# Interface mutations in a minibinder against a four helix bundle protein

The target was a four helix bundle protein from a Halobacteriovoraceae bacterium.

Target sequence: MSKKFRTLDLSIEQYQAIKKLKLKGEIRSQIERAALSVCLNLQEGNAKLTQKERRRFFNIAYASQCEVQLVLKLENIADLEELANSVGGHCYRLQHRTQGH

Starting minibinder: MSKRRRREIRSALLAFFKVEEAFPMYRVAAPRRKDGDPGGDDEVNNIRDLANAALDDVKSLLAQTDDKDVKRFFIVLIRRLKRLLREIRRSSN

In silico complex, binder last:
């Protein structure tokens, strides 16, 4: 169980839910890639020691999360919107807090 | 959002994804280009063209959409495309 990294836990839940979607073709492969990218960059950022390195990875995680949410909106996946908004809000705050010192 | 607008946004997002898929090939091609390999030039030029085309598509749609959430997502995508184009330019030196 991760110590106090709720954003990572939520992103993993999101990724697992996205893998169960019945999307087709390139859209499916790309949302899965983007959702995994959120998880990996959150974990990498959390492991970094400097604010500069942390911001870099949290920034990537947030950008990937925006890709996820855009696809969910385009494909009308309403049952994941609340989870995705929560992940997005957490990623946004992580990006800004490390930027603002 | 209308069906036409949704289709246009989906098309721009897929174009953006093609750029992201092509970028690993750029990493292979850029060193070959510096070594004078003609195949490296073709790959770098193709990736640059894809990125510029995707950027134009997303910027055009950003100017046309009123949805606040879609605007936010497009701003992030534009920022990513510009960053990739800068990296391509630096790696060409």
């Amino acid at each position: 169980m991760s110590k106090k990294f709720r954003t990572l836990d939520l992103s993993i839940e999101q990724y697992q839910a996205i893998k169960k979607l019945k999307l087709k073709g390139e859209i499916r492969s790309q949302i899965e890639r983007a959702a995994l990218s959120v998880c990996l960059n959150l974990q990498e950022g959390n492991a970094k020691l400097t604010q500069k390195e942390r911001r870099r990875f949290f920034n990537i995680a947030y950008a990937s999360q925006c890709e996820v949410q855009l696809v969910l909106k385009l494909e009308n996946i309403a049952d994941l919107e609340e989870l995705a908004n929560s992940v997005g809000g957490h990623c946004y705050r992580l990006q800004h807090r490390t930027q603002g010192h | 959002m209308s069906k036409r607008r949704r289709r246009e946004i989906r098309s721009a997002l897929l174009a953006f994804f093609k750029v992201e898929e092509a970028f690993p090939m750029y990493r292979v091609a850029a060193p070959r280009r510096k070594d004078g390999d003609p195949g490296g030039d073709d790959e770098v030029n193709n990736i640059r063209d894809l990125a510029n085309a995707a950027l134009d598509d997303v910027k055009s749609l950003l100017a046309q959409t009123d949805d606040k959430d879609v605007k936010r997502f497009f701003i992030v995508l534009i920022r990513r495309l510009k960053r990739l184009l800068r990296e391509i330019r630096r790696s060409s030196n």

All structures and binding effects described here were predicted by computation, and none was measured experimentally.

## Binder helix 1 and its target partners

The R10E mutant underperformed the starting sequence in silico. Binder Arg10 had formed a salt bridge with target Glu75, so a glutamate here probably turned attraction into repulsion. The mutant could not be placed reliably on the target, and the starting design remained the parent sequence.

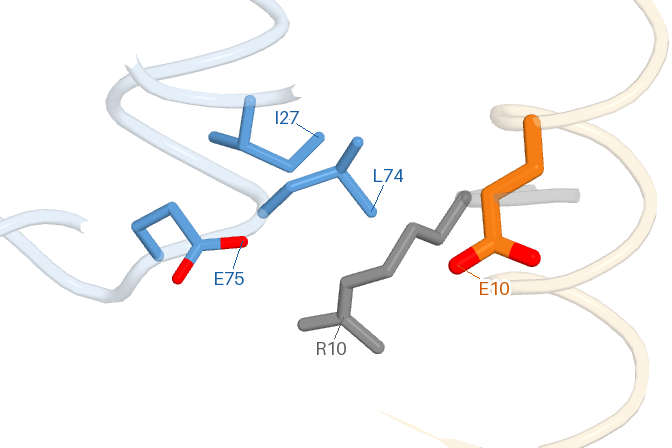
R10E is shown near target Ile27, Leu74 and Glu75, with the old side chain gray, the new one orange and target residues blue. Only one of the repeated predictions is pictured each time, with dashes for its possible hydrogen bonds; the description keeps to bonds found in a majority of the models.

L14I with K18R was predicted to be damaging. Binder Leu14 had rested against target Glu26 and Ile27, while Lys18 only grazed Glu26. Both mutations conserve chemistry but alter shape; without a dependable model of the complex, neither could be singled out.

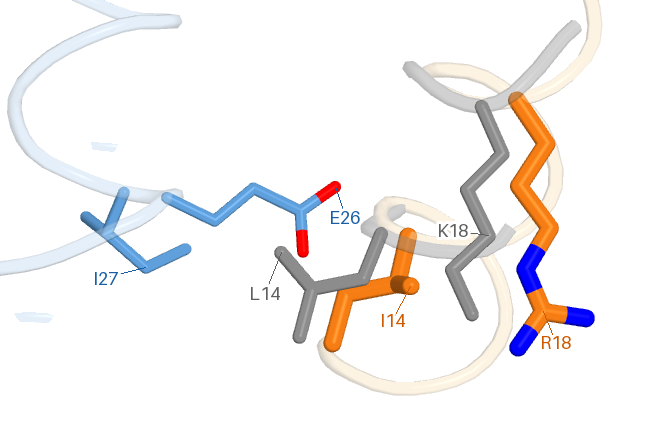
L14I and K18R are shown with target Glu26 and Ile27.

F17E with E20W scored below the parent sequence and left the binding mode uncertain. Binder Phe17 had contacted target Gln30, and binder Glu20 had paired with target Arg33, although close to the like charge of Glu67. Losing that pair or adding an acid at position 17 may have contributed.

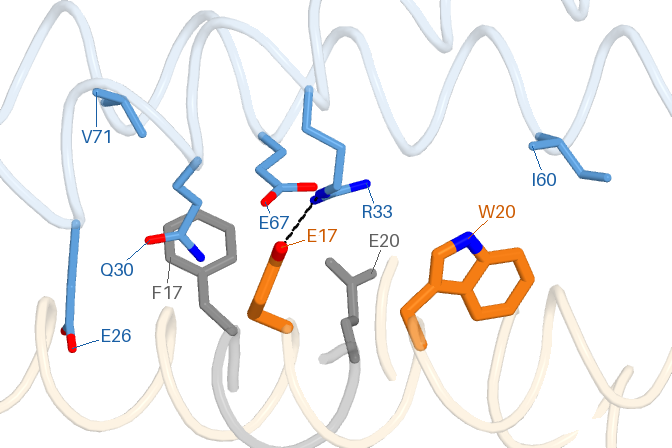
F17E and E20W are shown with target Glu26, Gln30, Arg33 and Glu67.

The modelled interface deteriorated with I9R. Binder Ile9 had made a hydrophobic contact with target Leu74, a surface that probably suits a charged side chain poorly. No reliable placement emerged to confirm this.

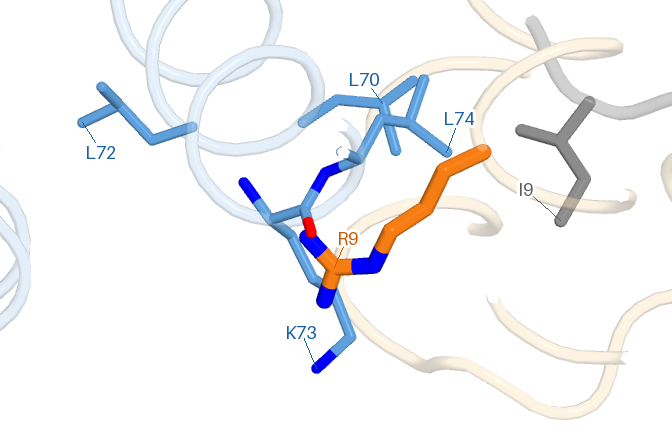
I9R is overlaid on the parent pose near target Leu70, Lys73 and Leu74.

## Contacts across binder helices 1 and 3

R10E combined with V70A underperformed in silico, with no well-defined complex. The pair reversed the charge facing target Glu75 and shortened a helix 3 side chain that had touched target Lys73. Because R10E was unfavorable alone, the effect of V70A remained unknown.

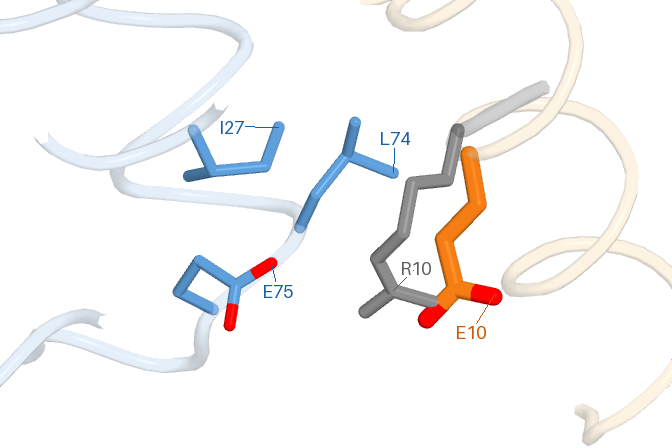
R10E is overlaid on the parent pose near target Leu74 and Glu75.

F17M with V70K was predicted to be damaging. Methionine replaced the ring beside target Gln30, and lysine replaced the valine beside target Lys73. Repulsion between the two lysines was plausible, but the docking was uncertain and the mutations were not separated.

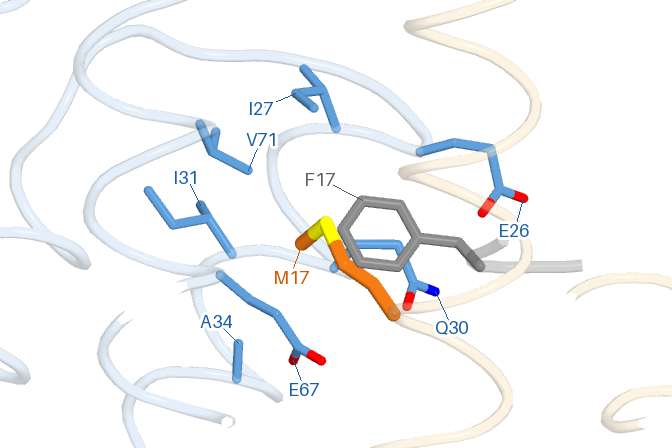
F17M is shown with target Ile27, Gln30, Glu67 and Val71.

V76T was predicted to be tolerated but was not retained. Binder Val76 had contacted target Ala63 and Cys66, whereas threonine contacted Tyr62 and Ala63, its similar branched shape probably preserving the fit. Elsewhere, binder Asp69 reached target Lys73, and binder Glu21 lost its hydrogen bond to target Gln30.

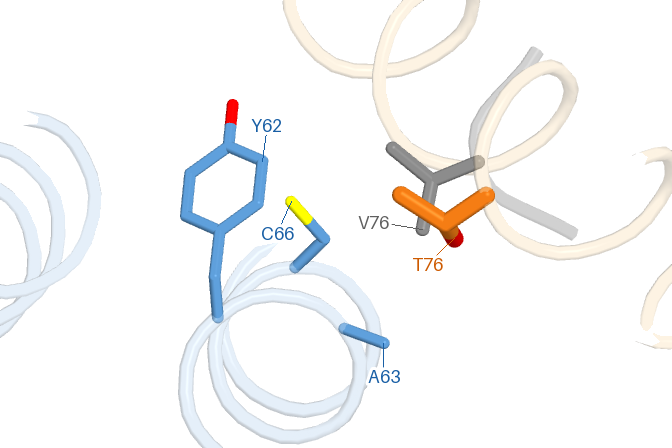
V76T is shown with target Tyr62, Ala63 and Cys66.

The mutant carrying R6N and D69H scored below the parent sequence. Binder Arg6 had lain against target Leu74 and hydrogen-bonded to the backbone of Lys73 and Leu74, while binder Asp69 hardly reached Lys73. Asparagine may be too short for those bonds, but no trustworthy complex was obtained to establish a cause.

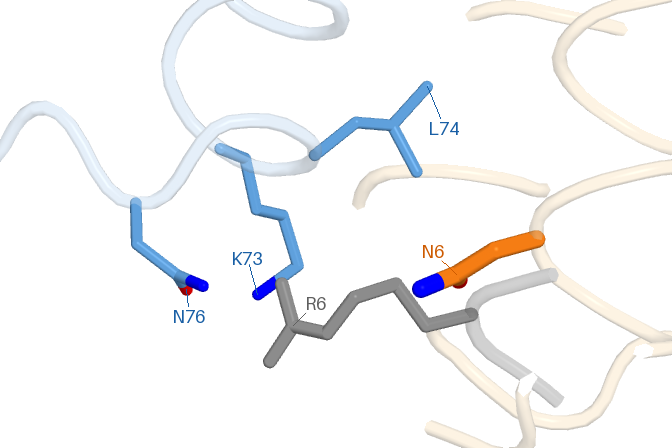
R6N is shown with target Lys73, Leu74 and Asn76.

R6E with F74S scored about level with the parent sequence and was not kept. Binder Glu6 still touched target Leu74 without the backbone hydrogen bonds, and Ser74 lost the phenylalanine's contact with target Leu70. The binder shifted, giving up contacts including its Arg10 salt bridge, while its Met1, Ile9 and Phe16 reached target Leu74, Lys73 and Ala63, respectively. This rearrangement may have offset the losses.

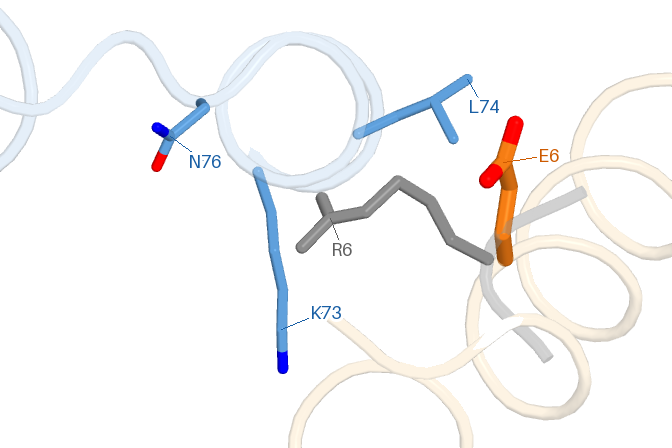
R6E is shown with target Lys73, Leu74 and Asn76.

## The binder's central aromatic positions

F73R outperformed the parent sequence in silico by a large margin and was carried forward. Like the phenylalanine, binder Arg73 lay against target Cys66, Gln69 and Leu70. Binder Val76 gained a contact with target Tyr62 and binder Leu77 one with target Glu67, although binder Arg6 lost its bond to the target Lys73 backbone. Arginine's aliphatic stem may have preserved packing while its charged tip better suited a partly polar surface.

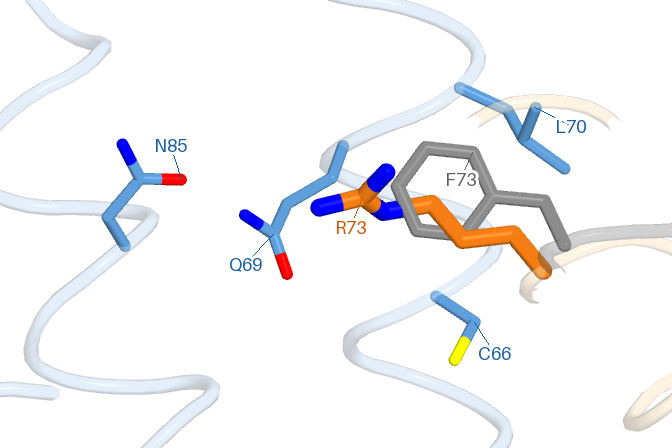
F73R is shown with target Cys66, Gln69, Leu70 and Asn85.

On this background, F17G was predicted to be advantageous and joined the parent sequence. Binder Phe17 had contacted target Gln30, Glu67 and Val71, whereas glycine only skimmed the surface. Binder Leu14 gained contacts with target Ile27 and Gln30, and binder Glu20 and Glu21 no longer sat close to target Glu67 and Glu26, although binder Arg27 approached target Arg56. Removing the ring may have let helix 1 settle with less repulsion between acids.

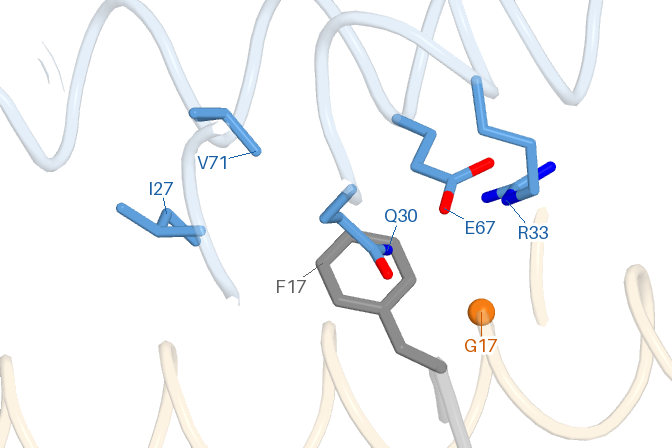
F17G is shown with target Gln30, Arg33, Glu67 and Val71.

With F16L, the modelled interface deteriorated sharply. Leucine still contacted target Glu67, as the phenylalanine had. Binder Arg6 lost its hydrogen bond to the target Leu74 backbone, while binder Arg73 gained one to target Gln69. These changes did not readily explain so large an effect, though the broad ring may have helped seat helix 1.

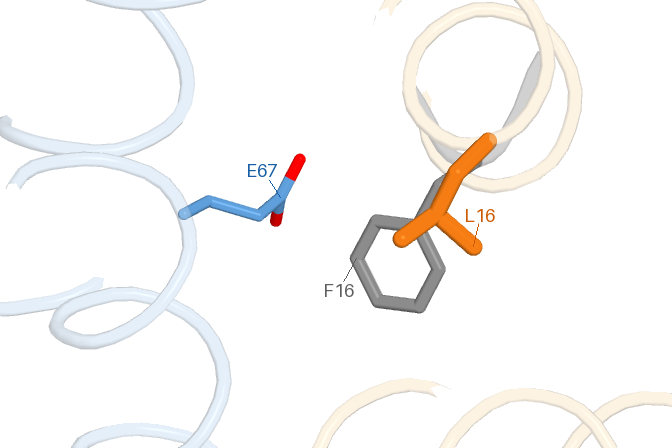
F16L is shown with target Glu67.

## The edges of the interface

R83T was predicted to be tolerated, and the parent sequence was left as it was. Binder Arg83 had only brushed target Asn59, and threonine made no persistent contact, suggesting that this position contributed little.

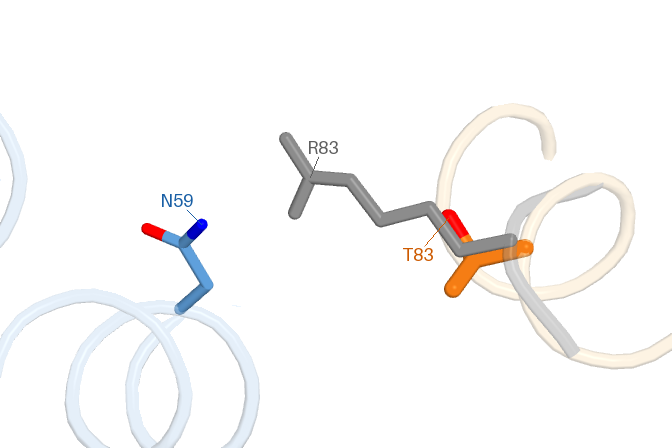
R83T is shown with target Asn59.

L14A with V70E roughly matched the parent sequence in silico and was not adopted. Binder Leu14 had contacted target Glu26, Ile27 and Gln30, but alanine scarcely reached Gln30. Binder Glu70 gave up the valine's contact with target Leu70, stayed against target Lys73 and formed a salt bridge with it. The lost packing and the new charge pair may have cancelled out.

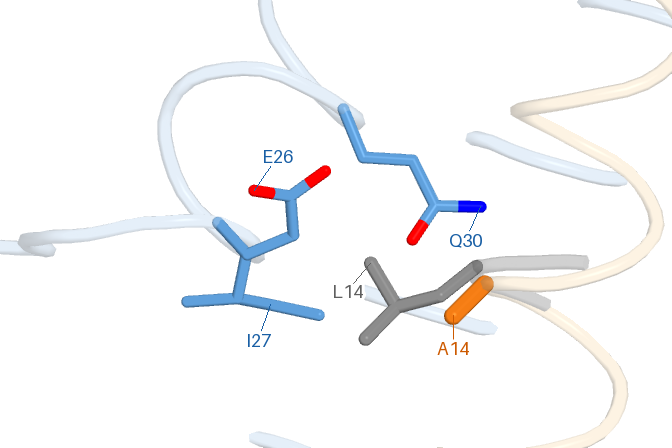
L14A is shown with target Glu26, Ile27 and Gln30.

N46R with V70E scored above the parent sequence, and both mutations were carried forward. Binder Glu70 again paired with target Lys73, while Arg46 in binder helix 2, like the asparagine before it, had no stable target contact. Target Gln30 regained its hydrogen bond with binder Glu21 and lost contact with binder Leu14. The salt bridge was the likelier source of the gain, but V70E was never tested alone.

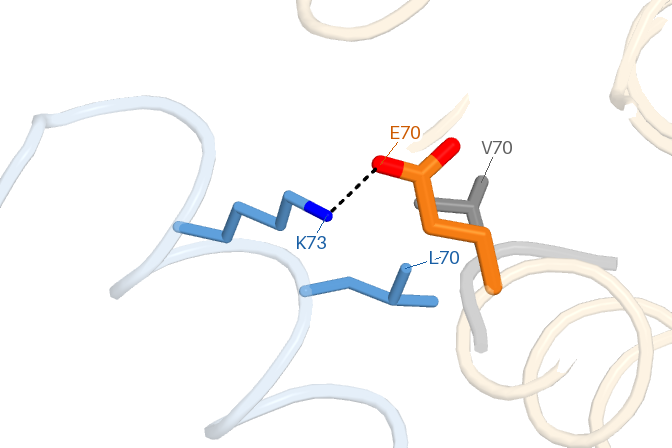
V70E is shown with target Leu70 and Lys73.

## Binder helix 1 near target Glu67

I9R with F16L was predicted to be severely damaging. Binder Arg9 kept little of the isoleucine's contact with target Leu74, and binder Arg6 also lost its packing there. Binder Leu16 remained against target Glu67, but binder Glu20 moved near that like charge. Each mutation had been unfavorable alone, so both may have contributed.

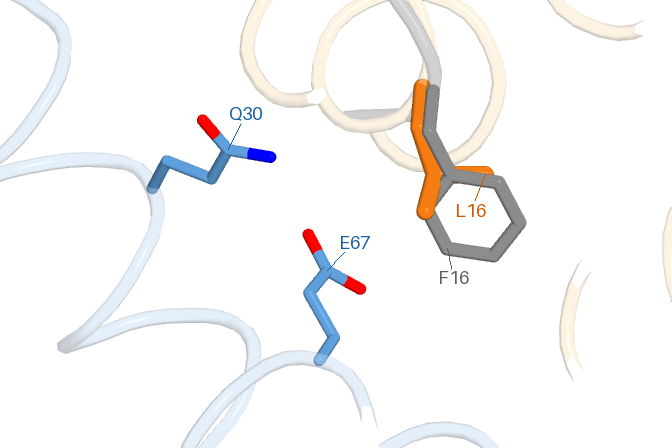
F16L is shown with target Gln30 and Glu67.

F16L with P24D scored far below the parent sequence. Binder Leu16 made only marginal contact with target Glu67, and neither residue at binder position 24 steadily engaged the target. Binder Arg10 and Leu13 lost contacts with target Leu74 and Val71, respectively, and binder Glu20 again approached Glu67. F16L was the probable cause, given its effect alone, although P24D could not be excluded.

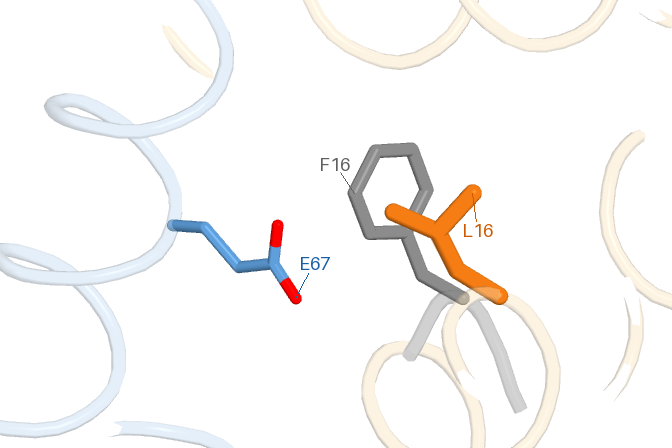
F16L is shown beside target Glu67.

## The complete interface

The best design carried F17G, N46R, V70E and F73R. It far outperformed the starting sequence in silico, and its interface was predicted with confidence.

Final sequence: MSKRRRREIRSALLAFGKVEEAFPMYRVAAPRRKDGDPGGDDEVNRIRDLANAALDDVKSLLAQTDDKDEKRRFIVLIRRLKRLLREIRRSSN

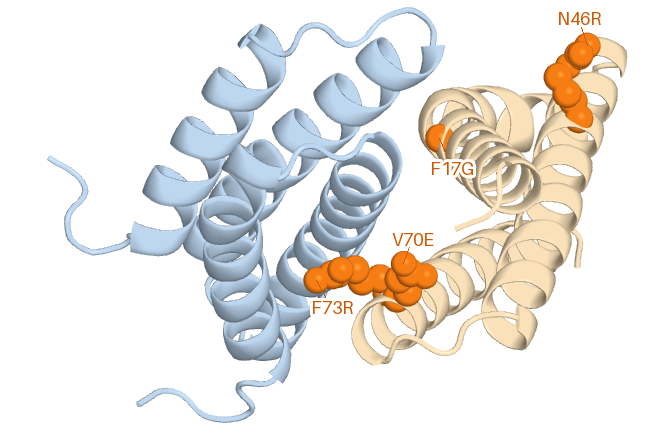
The final complex is shown with the target pale blue, the binder pale orange and the side chains that differ from the start as orange spheres.

On binder helix 1, the predictions favored a nonpolar Ile9 against target Leu74, a positive Arg10 opposite target Glu75 and an aromatic Phe16 against target Glu67. Glycine was preferred to phenylalanine at position 17. The best design also kept Leu13 on target Leu70 and Val71, Leu14 on target Glu26 and Ile27, and Arg6 bonded to the target backbone, though none of these was mutated alone.

On binder helix 3, the predictions favored arginine over phenylalanine at position 73, across target Cys66, Gln69 and Leu70, and probably an acid at position 70 to pair with target Lys73. Binder Phe74, Val76, Leu77 and Arg80 completed the packing, and threonine was tolerated at positions 76 and 83.

The clearest changes to avoid, according to the predictions, were leucine at binder position 16, arginine at position 9 and glutamate at position 10.